The target was a DUF7907 domain-containing protein from Helotiales.

Target sequence: MFFTLATAIAILGATSQAAPTSSPIFPPRSSAADFRLVANVTANDLTPSINDYVLTSYHTGAGQAFAVLVPNTSATSGRTFYTNGTAEDIRYRRSNILTDGGSPPFPFGVVINGDESVSINAGTGTAGVNLALFPDPISKLSAVGKAGFYACEKTLPAGPAVQIFTKAFEETTPVGCADVSLLAQCAESTGVEHPFAAVSGCYADVAGIDWSIYSA

Starting minibinder: SRIEELIKEFKEYMKLIAKAEAEDPEDYFDYLEEQGISPKDYLQLIKDLRKEFKGMSPEEVLKEFKKYLSPEEMEFFLASGQADYIMRRN

Predicted structure:
Amino acid sequence: MFFTLATAIAILGATSQAAPTSSPIFPPRSSAADFRLVANVTANDLTPSINDYVLTSYHTGAGQAFAVLVPNTSATSGRTFYTNGTAEDIRYRRSNILTDGGSPPFPFGVVINGDESVSINAGTGTAGVNLALFPDPISKLSAVGKAGFYACEKTLPAGPAVQIFTKAFEETTPVGCADVSLLAQCAESTGVEHPFAAVSGCYADVAGIDWSIYSA
Amino acid sequence: SRIEELIKEFKEYMKLIAKAEAEDPEDYFDYLEEQGISPKDYLQLIKDLRKEFKGMSPEEVLKEFKKYLSPEEMEFFLASGQADYIMRRN
Repeated sequence: MFFTLATAIAILGATSQAAPTSSPIFPPRSSAADFRLVANVTANDLTPSINDYVLTSYHTGAGQAFAVLVPNTSATSGRTFYTNGTAEDIRYRRSNILTDGGSPPFPFGVVINGDESVSINAGTGTAGVNLALFPDPISKLSAVGKAGFYACEKTLPAGPAVQIFTKAFEETTPVGCADVSLLAQCAESTGVEHPFAAVSGCYADVAGIDWSIYSA
Repeated sequence: SRIEELIKEFKEYMKLIAKAEAEDPEDYFDYLEEQGISPKDYLQLIKDLRKEFKGMSPEEVLKEFKKYLSPEEMEFFLASGQADYIMRRN
């Protein structure tokens, strides 16, 4: 199941779609081996807005980085991620979200820290950090046992940043932080072979989604 | 009870979803619709379960499911993201 089939699906036919008699439930998805993670603010946006920002690394040490949001100014903004795992790993949410670093490429994994901060560290990351699975119709970053993600402005050693955190189901987002969904936007293949990479559901243009017409 | 009725209906959907996962479809909602499952009706069932579980802790929610789900069904429920999805906004 490879990226080329998903590209064909993303190109809708020239025939006019019959006008739907009911509201669509969720935005149409394509698929790709590689994706970027684009923020959709769901509550308490920051000033200036961080909506449509993209996830990247904020280096903190050897093989260590915080996950942060930066402006999404081009197709190459942010980092490119892939899902790592066998079909069984993915089915049972034991898979990882990885990104390549260095030359030759070395995997960096998305890590959920004990203080609820999110890192992108050398290695395979936290098992159970993956794109949301059915029945969630939205292809977004999720973590087993976590209610979602939020973003806070932080003064960090290498300068100010918009840092990503997660929260437990009973927790509320801190005052002054934005609730965000980190949506998978289809990216061009990096050309790097990954033995356990999976094809992931993703959106062609996250910033272009008009959420007001969907019921999900 | 209402919770029992909803969980028993949910179990029937879990059987169909487990079949869909074994077939590895390109789009799960399209596949389920082809099998006669309305995506809207399924998502409404999830919303109805959330409403009944409002105010319950995650542990209490899981105890309710354990009454009606086998250990294998419970593992799938937890691992598939369905448990997390239901428990959001309790």

All structures and effects on binding were computed, not measured.

## Trial 1

According to the prediction, E21Q/Y85H made the binder far worse at holding the target. In the starting design, E21 formed a salt bridge with target R91, and Y85 lay against target P135 and D136. The edits removed that charge and introduced a smaller, more polar ring, but no reliable complex emerged to show which mattered. The starting design remained the incumbent.

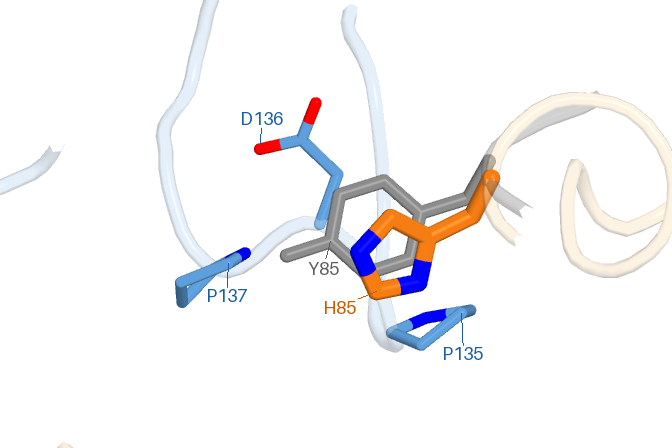
Y85H beside target P135, D136 and P137, with the old side chain gray, the new one orange and target residues blue. Here and below, any dashes link polar atoms that lie close in one sampled model; a bond that most other predictions lack is treated as absent in the text.

## Trial 2

Q82W/M87L was predicted to enhance binding greatly, and both edits were kept. In helix 6, Q82 had touched target P135, whereas W82 also reached F134. L87 met target F169 as methionine had, and binder E21 gained a hydrogen bond to target Y92. The broad indole plausibly covered the nonpolar patch better than glutamine, although neither edit was tested alone.

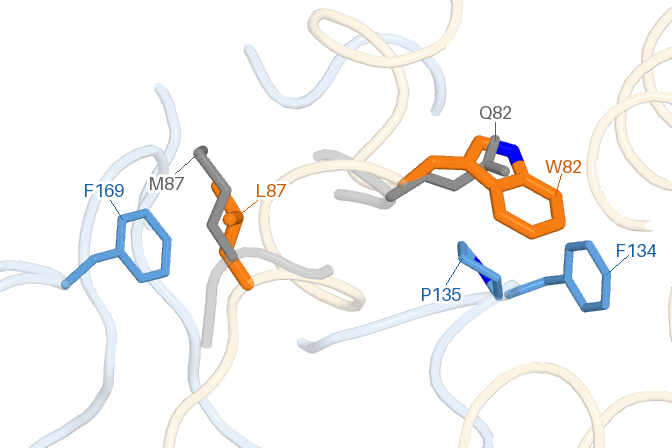
Q82W and M87L with target F134, P135 and F169.

## Trial 3

For E21P/L32F/L43I/L87F, computed binding was greatly weakened relative to the incumbent. P21 lost the bonds to target R91 and Y92, and proline may also have distorted helix 1. I43 gave up leucine's packing against target F26 and P137, while F32 and F87 retained their respective target partners, F134 and F169. The binder shifted, gaining contacts at its C-terminus but losing the hydrogen bond from D84 to the backbone of target G145.

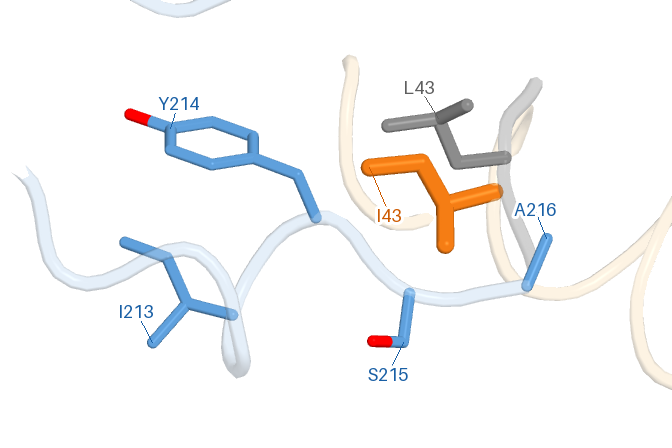
L43I near target I213 to A216, with the old binder laid onto the new pose.

## Trial 4

S80E/Y85M made the binder bind the target far worse in the model. E80, in helix 5, formed a salt bridge with target R91 and a backbone hydrogen bond to target R93, but the binder moved and its D84 lost a salt bridge to that same R93. M85 kept target P135 and D136 while losing P137, suggesting that a flexible chain replaced the ring poorly.

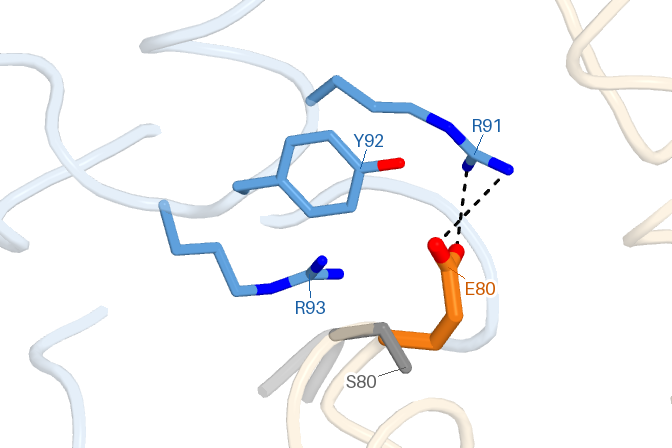
S80E near target R91, Y92 and R93, with the old binder superposed on the new pose.

## Trial 5

When L87F/R89W was tried, modelled binding dropped. F87 still rested on target F169, and W89 formed a hydrogen bond to the backbone of that residue, which R89 had only grazed. However, the pose changed and binder E21 lost its hydrogen bond to target Y92. The two bulky rings may have displaced the binder.

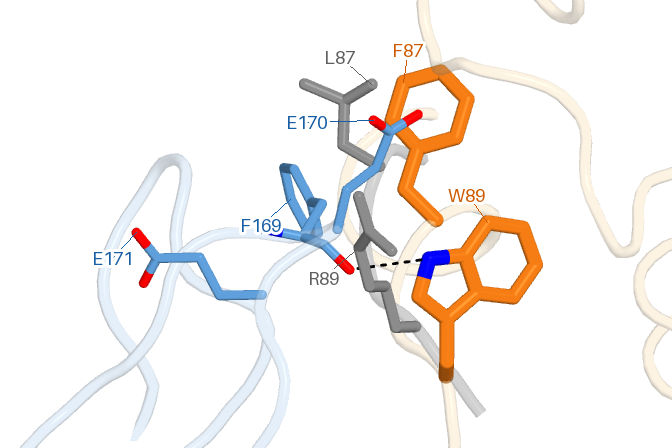
L87F and R89W with target F169, E170 and E171.

## Trial 6

With F76W/Y85H/R88D/R89Y, predicted binding came out far weaker than for the incumbent. F76 and R89 had made only marginal contact, but Y85 had covered target P135 to P137, and R88 had paired with target D136. Aspartate at position 88 would confront that partner with a like charge, although the variant could not be placed reliably enough to confirm repulsion.

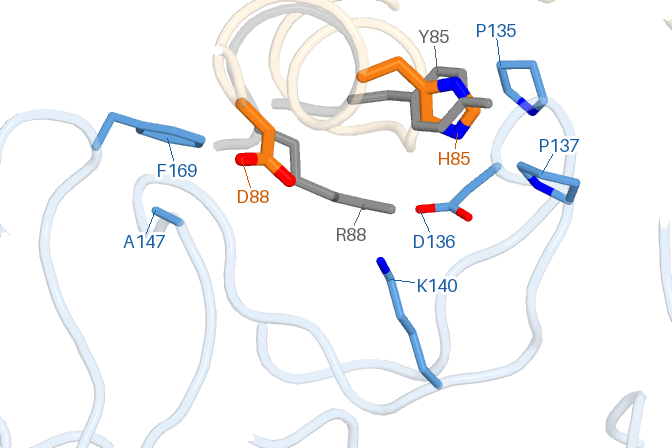
Y85H and R88D with target P135 to P137, K140, A147 and F169.

## Trial 7

The prediction was that D27Y/K40W/D84Y/Y85W left the binder much less able to hold the target. D27 and K40 had been peripheral, whereas D84 had bonded to target R93 and the backbone of G145. Tyrosine removed its charge, and tryptophan at position 85 may have been too large for the surface at target P135 to P137. No dependable pose was available to check either explanation.

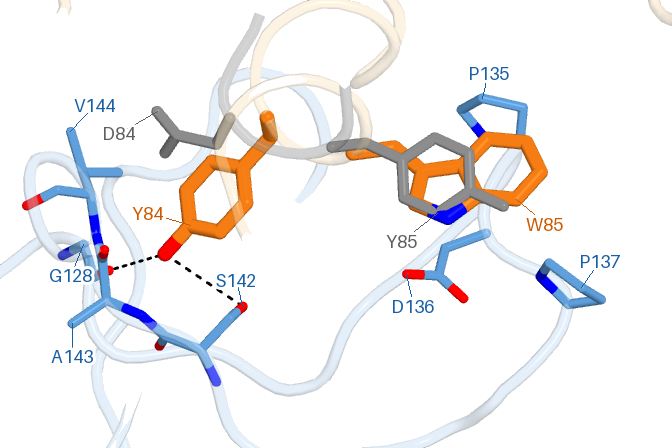
D84Y and Y85W with target P135 to P137 and S142 to V144.

## Trial 8

For I37Y/Y85F, the predicted call was enhanced binding, and this variant became the incumbent. Loop position 37 made no lasting target contact before or after, and F85 lay against target P135 to P137 just as tyrosine had. Losing the hydroxyl may have suited this proline-rich surface, but the unchanged contacts did not explain the gain.

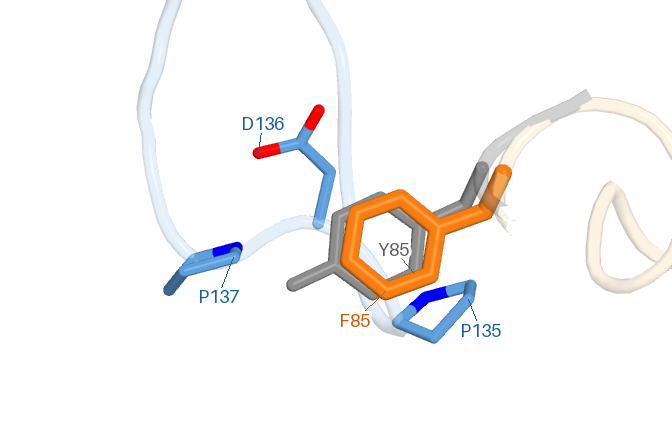
Y85F with target P135, D136 and P137.

## Trial 9

I17Q/Y28V/D41E/E75D improved computed binding relative to the incumbent and was carried forward. Q17 in helix 1 and V28 in helix 2 both stayed against target F134, while positions 41 and 75 had no steady partner. As the binder shifted, its L32 and E33 reached target F26, and its F29 traded target D136 for R29. The smaller valine may have allowed helix 2 to settle differently.

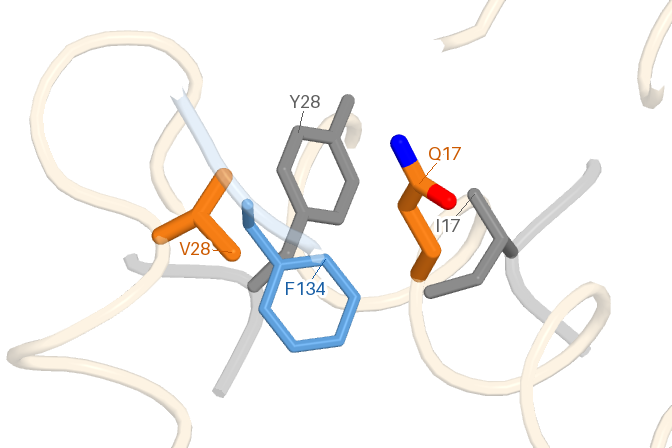
I17Q and Y28V with target F134.

## Trial 10

In the model, D27Q/F85N made the binder engage the target far less well. Loop residue D27 had formed a salt bridge with target R29, which neutral glutamine lost. N85 touched only target P135, where phenylalanine had spanned P135 to P137. The binder moved, making some new contacts but lifting L43 off target P137 and P58 off target F169. Both the lost charge and the lost ring could have contributed.

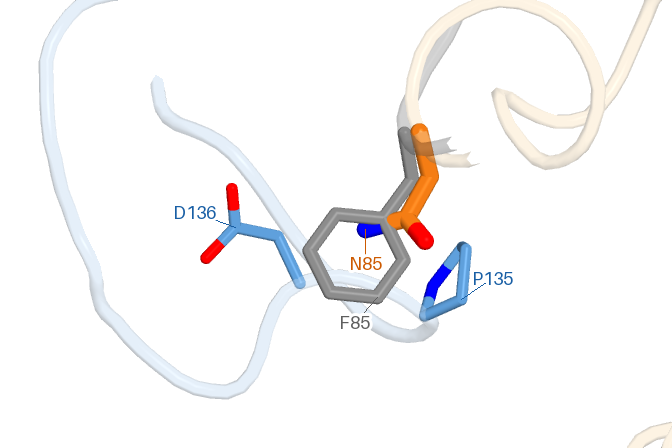
F85N near target P135 and D136, with the old binder laid onto the new pose.

## Trial 11

E21D/E33V/Q35Y/L87F was tried next, and predicted binding fell. D21 still touched target R91 but formed no salt bridge, presumably because aspartate is shorter. V33 lost contact with target F26, as did binder L32, although L43 gained it. Y35 found no steady partner, and F87 again stayed on target F169.

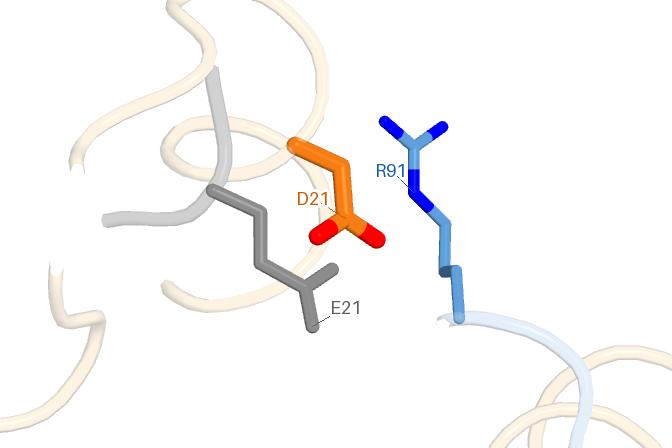
E21D with target R91.

## Trial 12

With E21K/I46R/P58S/F85Y, computed binding came out much weaker than for the incumbent. K21 replaced the salt bridge to target R91 with a glancing contact between like charges. R46 and S58 largely surrendered their packing, on target A216 and on target F169 and E170 respectively. In the shifted pose Y85 reached only target P135; since tyrosine had covered more in earlier designs, the other edits probably shared responsibility.

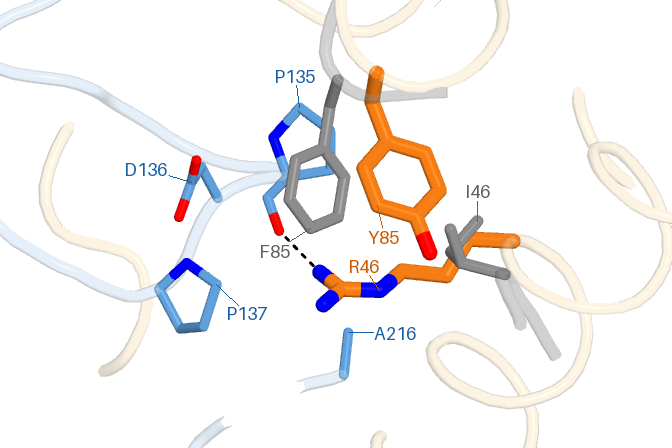
F85Y and I46R with target P135 to P137 and A216.

## Trial 13

According to the prediction, P25V/K63E/L78E/S80K made the binder better at holding the target, and the variant became the incumbent. Of the edited positions, only 80 made steady contact. Serine's backbone hydrogen bond to target R93 gave way to a lysine that bonded to the backbone of target R91 and lay against Y92, as its long chain and terminal amine allow. The binder shifted, bringing F10 onto target P135 and Y13 onto target F134, while E21 exchanged its salt bridge to target R91 for a backbone hydrogen bond. No edit's contribution was isolated.

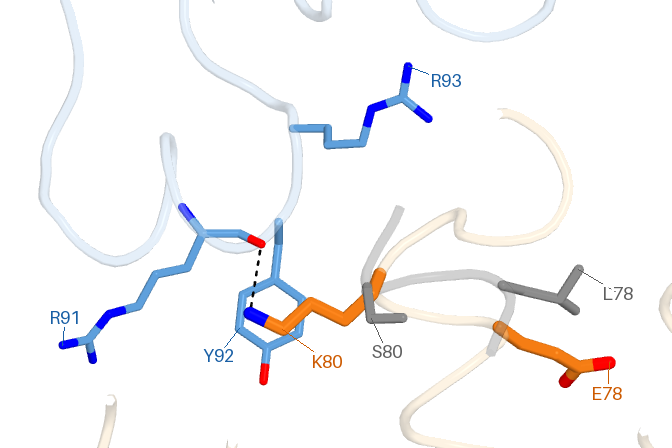
S80K and L78E with target R91, Y92 and R93.

## Trial 14

V28I/R89K was predicted to do essentially nothing to binding, so the incumbent stayed. I28 met target F134 as valine had. K89 preserved arginine's hydrogen bonds to the target backbone at A147, F169 and E171, and added packing on A147. Both conservative replacements apparently did the same work as their predecessors.

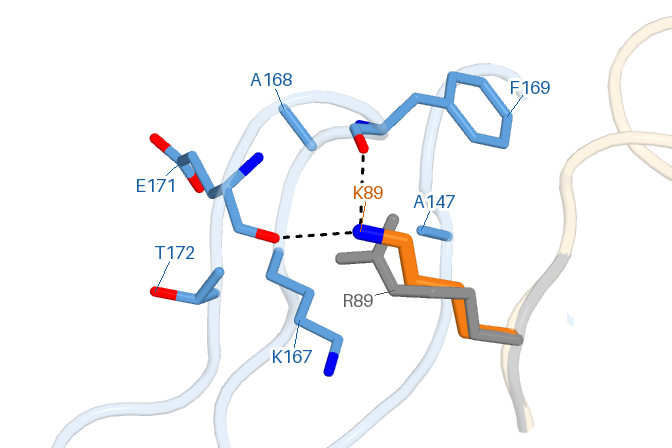
R89K with target A147, K167, F169 and E171.

## Trial 15

For D24N/A79K/K80S/R89K, modelled binding was weakened relative to the incumbent. N24 lost aspartate's salt bridge to target R91, although binder E21 regained one. K79 stayed on target Y92, while S80 left it and resumed its backbone bond to target R93. K89 now had no stable contact, and binder R50 lost its salt bridge to target D136. Because R89K had just been tolerated, the decline probably depended on the accompanying edits.

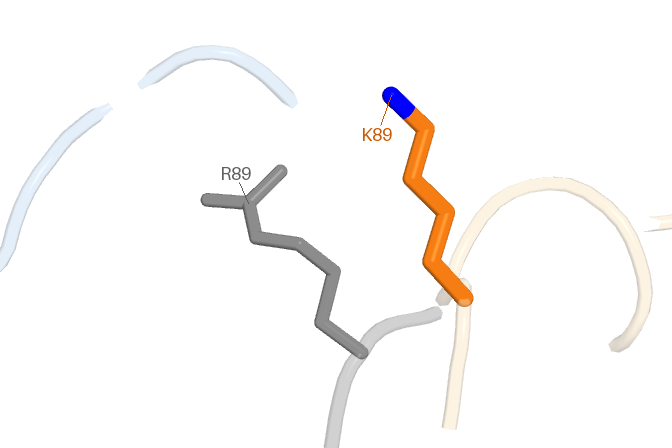
R89K, with the old binder laid onto the new pose and no target residue near enough to draw.

## What the predictions favored

The best design overall came from trial 13 and was predicted to bind far better than the starting design, with a confidently modelled interface. It combined Q82W/M87L, I37Y/Y85F, I17Q/Y28V/D41E/E75D and P25V/K63E/L78E/S80K.

Final sequence: SRIEELIKEFKEYMKLQAKAEAEDVEDVFDYLEEQGYSPKEYLQLIKDLRKEFKGMSPEEVLEEFKKYLSPEEMDFFEAKGWADFILRRN

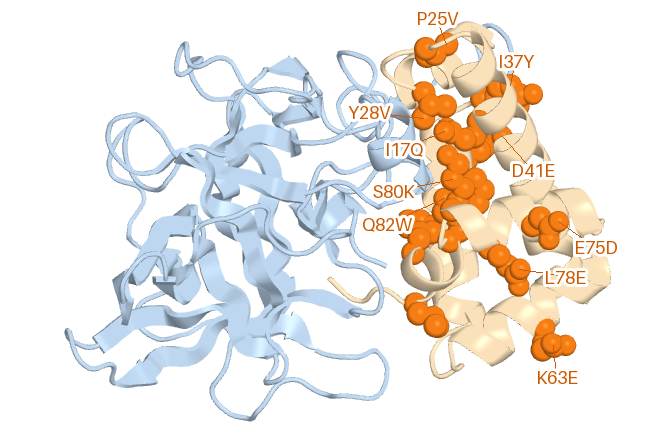
The final complex, with the target pale blue, the binder pale orange and side chains that differ from the start as orange spheres.

The predictions favored aromatic and aliphatic cover for the target loop from F134 to P137, supplied by binder W82 and F85 together with F10, Y13, V28, F29, Y42 and L43. The last three also met target F26, while binder P58 and L87 covered target F169. Around this core, the favored design paired opposite charges: binder D24, D27 and D84 with target R29, R91 or R93, and binder R50 and R88 with target D136. Long basic side chains at binder positions 80 and 89 bonded to the target backbone.

Because edits always came in groups, the changes to avoid were inferred. The predictions disfavored variants with histidine, asparagine, methionine or tryptophan at binder position 85, phenylalanine at 87, or an acid at 80 or 88, as well as those that removed the charge at 24, 27 or 84. Every replacement of binder E21 also accompanied weaker predicted binding, although its salt bridge itself appeared dispensable.